Nanobody substitutions against a Burkholderia cenocepacia nuclear transport factor 2 family protein

The target is a nuclear transport factor 2 family protein from Burkholderia cenocepacia.

Target sequence: MDVGVMDKIEIHELCARSYLSVDHGDAWGFARKFTEDGVFIFQQKEYAGPEEICKFLEKYVVYERGYDDRHLITNHIVEPHLVGARSRFHVAKVNSSGDYTNIMVASAECLIRKNHDGWYFVRFKLI

Starting nanobody, numbered sequentially along the chain: EVQLVESGGGLVQAGGSLRLSCAASGSRSGGYYMRWYRQAPGKQRELVASILGGSFTVYVDSVKGRFTISRDNAENTLYLQMNSLKPEDTAVYYCWDRAGREGDYGYWGQGTQVTVSS

The two are predicted to dock like this:
Amino acid sequence: MDVGVMDKIEIHELCARSYLSVDHGDAWGFARKFTEDGVFIFQQKEYAGPEEICKFLEKYVVYERGYDDRHLITNHIVEPHLVGARSRFHVAKVNSSGDYTNIMVASAECLIRKNHDGWYFVRFKLI
Amino acid sequence: EVQLVESGGGLVQAGGSLRLSCAASGSRSGGYYMRWYRQAPGKQRELVASILGGSFTVYVDSVKGRFTISRDNAENTLYLQMNSLKPEDTAVYYCWDRAGREGDYGYWGQGTQVTVSS
Repeated sequence: MDVGVMDKIEIHELCARSYLSVDHGDAWGFARKFTEDGVFIFQQKEYAGPEEICKFLEKYVVYERGYDDRHLITNHIVEPHLVGARSRFHVAKVNSSGDYTNIMVASAECLIRKNHDGWYFVRFKLI
Repeated sequence: EVQLVESGGGLVQAGGSLRLSCAASGSRSGGYYMRWYRQAPGKQRELVASILGGSFTVYVDSVKGRFTISRDNAENTLYLQMNSLKPEDTAVYYCWDRAGREGDYGYWGQGTQVTVSS
């Protein structure tokens, strides 16, 4: 199906708001953007559904890593896909706690479905 | 908007127990995702425990087995049962509710003082 200009803007916003939530310690803000059967994949491990995704992020981001990281999305391409849309981008993680020499870059690939109230992740993989 | 009011703090001897309460009022959108934080004198505010939905909880290692976070959905009240208290648990304890829309970064209570004497 067609993915219009407004759809691309909304999907860019979805991805940006997802990482802003993580950066501010709002694990549910990220996790609730997934469908009930949506999957987040990180370091070859899968987390299925919003509650499991939130549980992982609460421990990994909120408890263990704190709030010093910032995620920057770049090279973001949105294209049509059978489920709705496919989003690909690079994300750079920069630590802001006084020593920012630790810059890590990952590739993201997302499958995203549009419901009546917005776009939701069906699959979110970090490579 | 949400208002959070903590209560139940006080002075207790080491080894004792306290139960903190956090009553949420205002908008009905709160309560699904809540946390307890604490701040000891001269230290940064730190997470103590989180609760998401009905049964998912997270605790920092220093309180595991001693503290229990729970929520009464009917009364819209968050609890922290604190057992086997230690002097290092002395702090102001804050309730946090994610409530509201994305980007609000949650709402804070005013805090309740817990003092554990040896």

All structures and binding effects here are computed estimates, untested by experiment.

Step 1 makes Y32->D in the binder's CDR1 and R98->Y in CDR3. The variant is predicted to be a far worse binder than the incumbent, the best design so far. Y32 lies against target W28 and hydrogen bonds to E51, while R98 rests on target D26 and W28 and forms a salt bridge with D26. The variant has no reliable pose, and either substitution could be responsible.

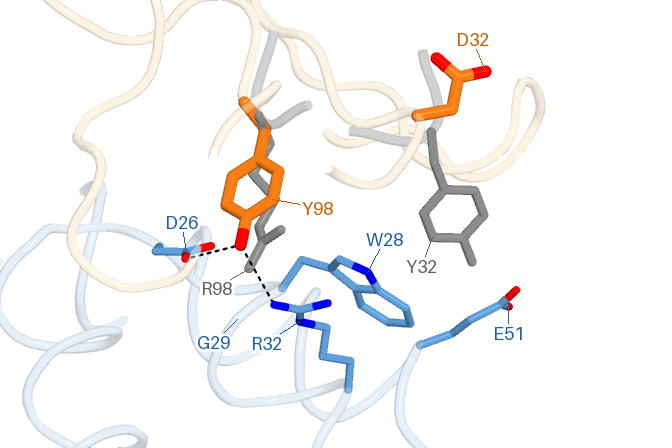
R98->Y and Y32->D near target D26, W28, R32 and E51, with old side chains gray, new ones orange and target residues blue. Only one of the repeated predictions is pictured each time, with dashes for its possible hydrogen bonds; a bond that most other predictions lack is treated as absent in the text.

Step 2 pairs R98->N with Y105->L, both in CDR3. Predicted affinity is compromised. Asparagine is too short and neutral to reproduce the arginine's bridge to target D26, and leucine lacks the ring that Y105 sets against target H24. The modeled placement is uncertain, so both explanations are inferences, and the starting design stays.

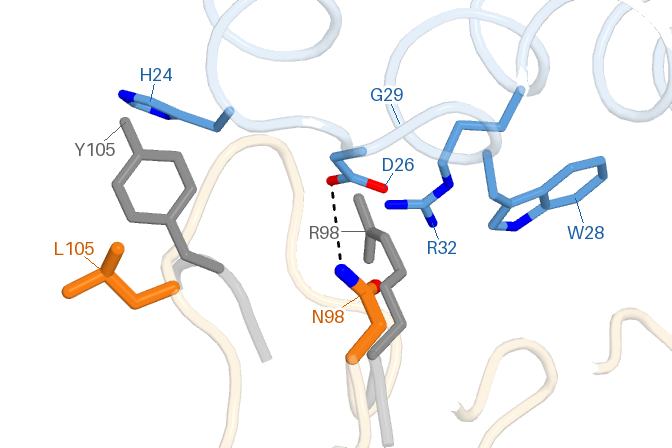
R98->N and Y105->L beside target H24, D26, W28 and R32.

Step 3 tries R98->Y alone. The variant is expected to fall far short of the incumbent in binding, and it cannot be placed with confidence. This substitution is therefore enough for a loss like that of step 1. Binder R98 sits near the like charge of target R32, but its pairing with D26 and contact with W28 apparently outweigh any repulsion.

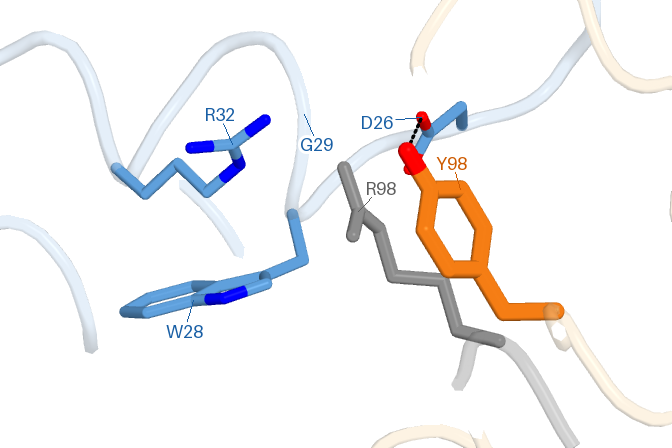
R98->Y with target D26, W28, G29 and R32.

Step 4 puts Y33->R into CDR1, and predicted binding is sharply down. The binder's tyrosine touches target W28 and E58 and hydrogen bonds to E58. Arginine could in principle pair with that glutamate, yet no dependable complex emerges. The site probably needs a flat ring carrying a hydroxyl more than another positive charge.

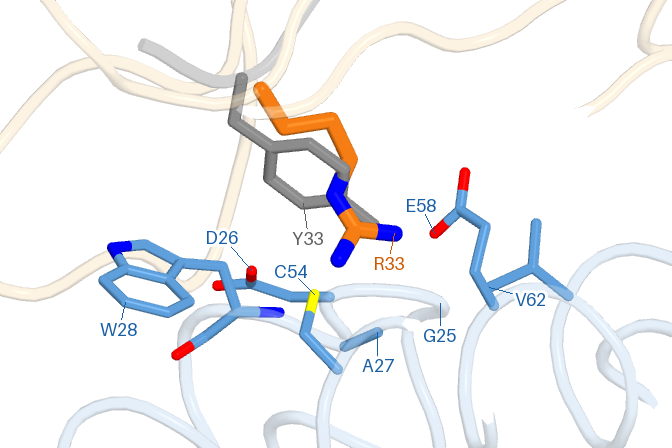
Y33->R, laid onto the earlier design's pose, among target A27, W28, C54 and E58.

Step 5 changes the binder by Y32->L and, in CDR2, F56->D. What follows in the model is a large impairment of binding. Leucine cannot make the hydrogen bond from Y32 to target E51, and aspartate gives up the broad surface that F56 lays against target K55. An acid beside that lysine might seem attractive, but the pair yields no convincing pose, and the two effects cannot be separated.

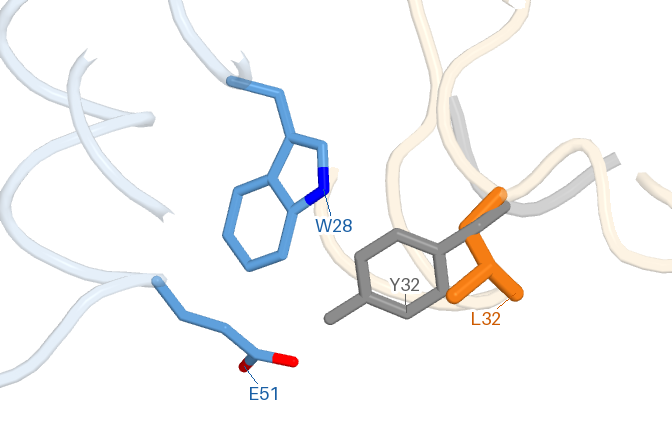
Y32->L, laid onto the earlier design's pose, beside target W28 and E51.

Step 6 combines E102->T and Y105->D in CDR3. The variant is predicted to be a much poorer binder than the incumbent. E102 contacts target R17 and forms a salt bridge with K33, which threonine cannot do. Aspartate replaces the ring on target H24 and may bring negative charge close to target D26. With the pose unresolved, either could contribute.

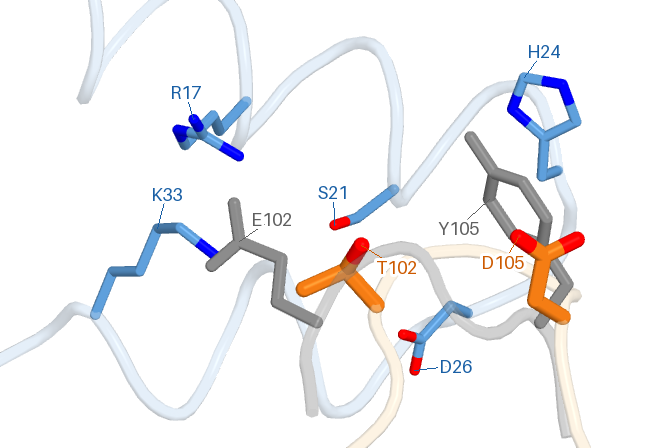
E102->T and Y105->D, laid onto the earlier design's pose, near target R17, H24, D26 and K33.

Step 7 makes R35->Q in CDR1 together with F56->N. Computed affinity is heavily compromised. Binder R35 both hydrogen bonds to the backbone of target G25 and pairs with the charge of E58, a double role that a shorter, neutral glutamine is unlikely to fill. Asparagine also removes the ring against target K55. No trustworthy pose shows which matters more.

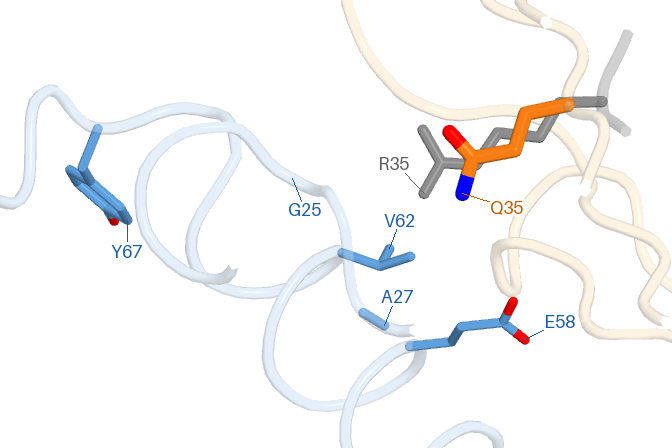
R35->Q with target G25, E58 and V62.

Step 8 tries L52->Y in CDR2. The variant is expected to bind far less well than the incumbent, still the starting design. The binder's leucine nestles against target W28 and C54, and the tyrosine variant finds no settled position. A long, rigid ring with a polar tip is probably too much for this space.

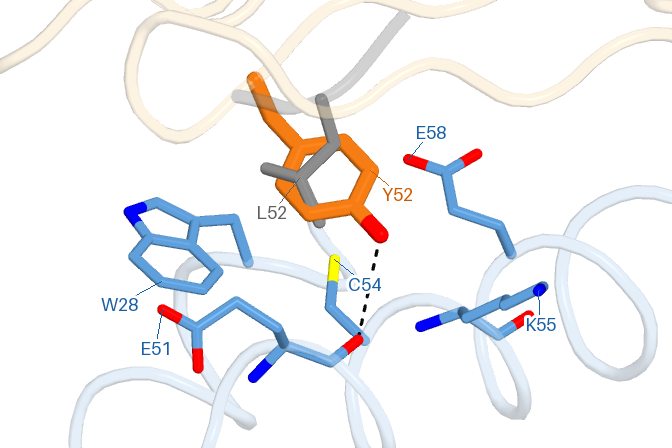
L52->Y among target W28, E51, C54, K55 and E58.

Step 9 makes L52->I. Predicted binding is up, and this variant becomes the incumbent. Isoleucine keeps the contact with target W28 but not C54, and the pose shifts. Binder F56 now reaches C54, Y33 touches D26, and E102 gains a salt bridge with target R32. Binder Y32 leaves W28, V60 leaves Y63, and R98 is no longer close to the like charge of R32. The gain may come from this reseating, which a compact aliphatic side chain permits, since residue 52 itself adds no partner.

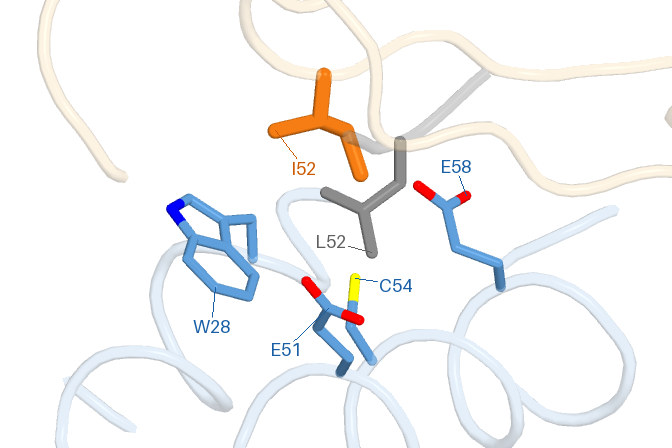
L52->I with target W28, E51, C54 and E58.

Step 10 changes the new incumbent by Y33->Q and Y105->A. The predicted result is severely impaired binding, with no credible pose. Binder Y33 now contacts target D26, W28 and E58, and hydrogen bonds to E58 and the backbone of A27 and W28. Glutamine can hydrogen bond but has no ring, and alanine strips away most of the surface facing target H24. The loss fits a need for aromatic bulk at one or both positions.

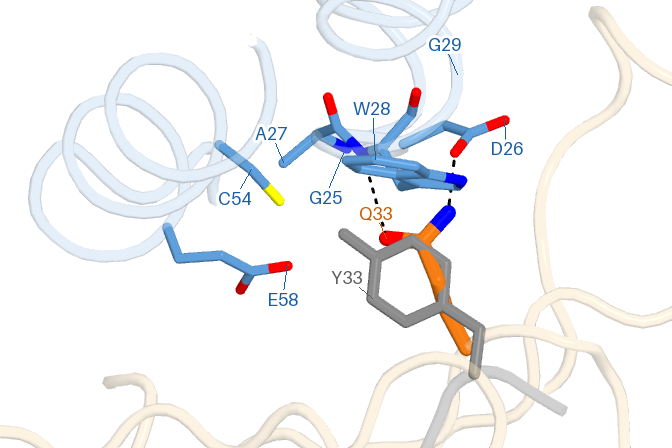
Y33->Q near target D26, A27, W28 and E58.

Step 11 combines Y32->W with V58->L in CDR2. The variant is predicted to be a far better binder and takes over as incumbent, retaining I52. Where Y32 has no stable contact, W32 lies against target W28. V58 touches target K55, E58 and K59; L58 keeps the last two and reaches Y63, with a backbone hydrogen bond as well. The pose shifts again: binder S50 gains contact with E58 and a backbone hydrogen bond to Y63, and Y33 trades D26 and its bond to the W28 backbone for C54, while F56 loses a contact with E51. Larger hydrophobic side chains plausibly reach the two target aromatics better, though this step cannot divide the credit.

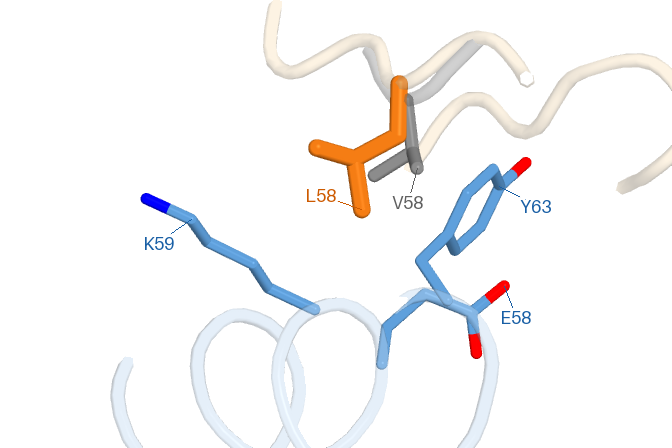
V58->L, with the old binder laid onto the new pose, beside target E58, K59 and Y63.

Step 12 makes R101->D and E102->Q in CDR3. Predicted affinity is essentially unaltered, and the incumbent stays. Binder R101 only grazes target R32, and D101 has no lasting contact. Q102 gives up R17 and the K33 salt bridge, merely brushing R32. That bridge thus looks dispensable here, unless removing the positive charge at 101 offsets its loss.

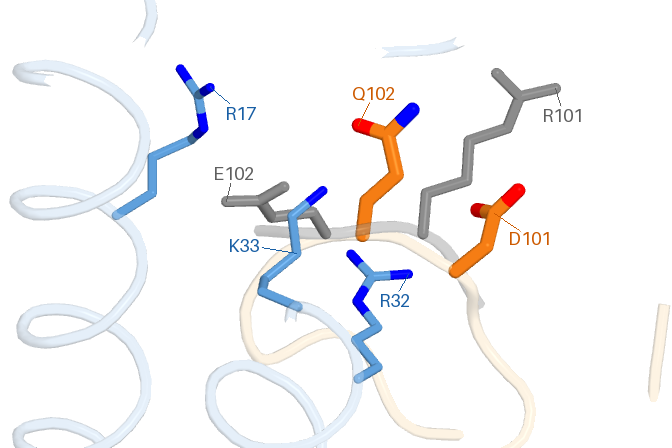
E102->Q and R101->D near target R17, R32 and K33.

Step 13 pairs R35->H with R98->H. The variant is expected to trail the incumbent by a wide margin, and its placement is unreliable. Binder R35 engages target G25, E58 and now V62, while R98 holds D26 and W28. Histidine is shorter and mostly neutral, so both salt bridges are probably lost, although their separate costs are unknown.

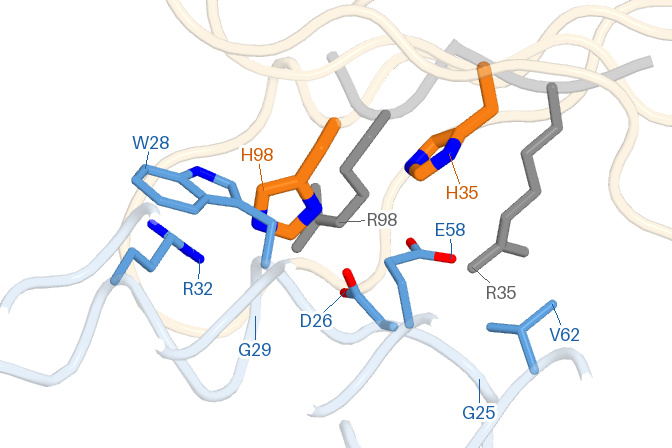
R98->H and R35->H among target G25, D26, W28, E58 and V62.

Step 14 reverts W32->Y while keeping L58. Modeled binding is down, so W32 stays. Both rings contact target W28, and the variant even gains a salt bridge from binder E102 to target R32, so the contacts alone do not explain the drop. The larger indole may cover W28 more fully. This isolates a benefit from W32, while that of L58 remains untested on its own.

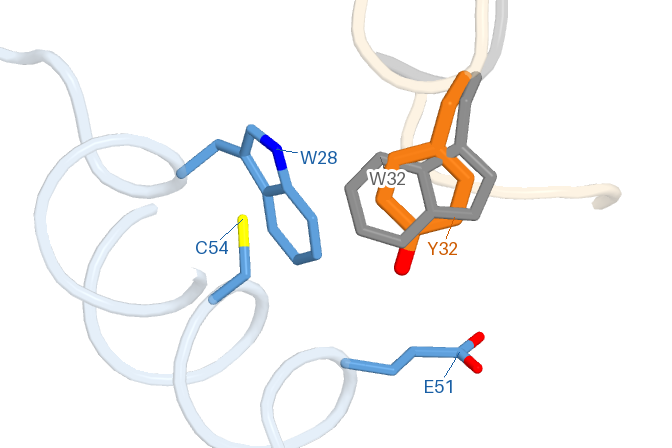
W32->Y beside target W28, E51 and C54.

Step 15 changes the binder by E102->D. What follows for predicted binding is little or no net effect, and E102 is retained. The shorter acid loses target R17 but forms salt bridges with both R32 and K33. As in step 12, this basic patch seems to tolerate different arrangements.

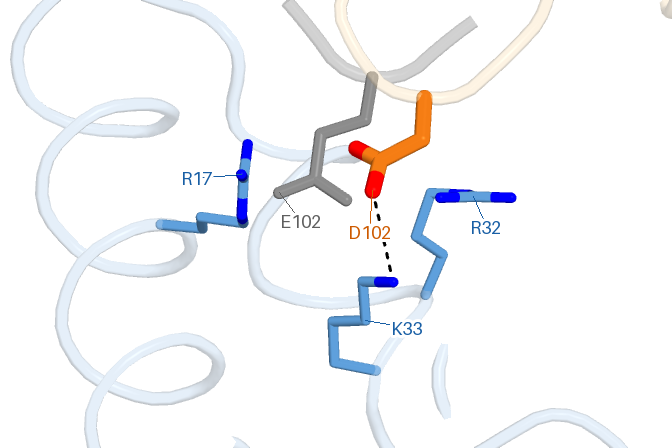
E102->D with target R17, R32 and K33.

The best design overall is that of step 11, carrying Y32->W, L52->I and V58->L. It has a confidently modeled interface and is predicted to bind far better than the start.

Final sequence: EVQLVESGGGLVQAGGSLRLSCAASGSRSGGWYMRWYRQAPGKQRELVASIIGGSFTLYVDSVKGRFTISRDNAENTLYLQMNSLKPEDTAVYYCWDRAGREGDYGYWGQGTQVTVSS

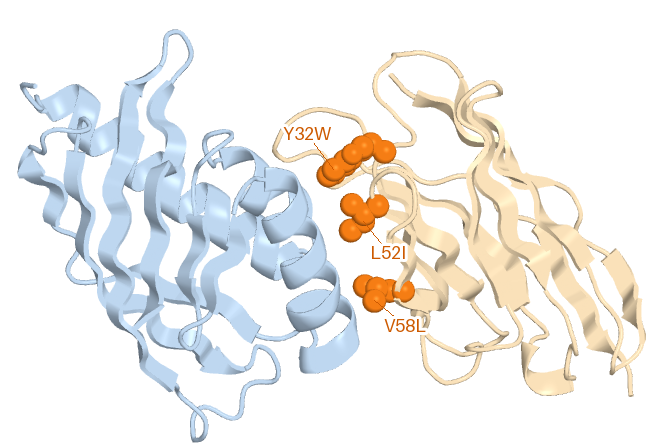
The final complex, with the target pale blue, the binder pale orange and side chains that differ from the start as orange spheres.

The predictions favor a binder that covers target W28 and Y63 with hydrophobic surface and answers D26 and E58 with arginines. On the binder, that means tryptophan at 32 against W28, tyrosine at 33 across W28, C54 and E58, and isoleucine at 52, which in the final pose lies against C54, K55 and E58. L58 meets Y63 alongside L47, S50 and V60. R98 should keep its reach and charge for D26. R35, facing G25 and E58, and the rings of F56 on K55 and Y105 on H24 also look worth keeping, though these three were changed only in pairs.

The models disfavor a bulky ring at binder position 52, arginine at 33, tyrosine at 98, and combinations that trade interface aromatics for small or polar residues. Positions 101 and 102 appear more forgiving, and an extra salt bridge to the target's R32 and K33 patch does not by itself promise tighter predicted binding.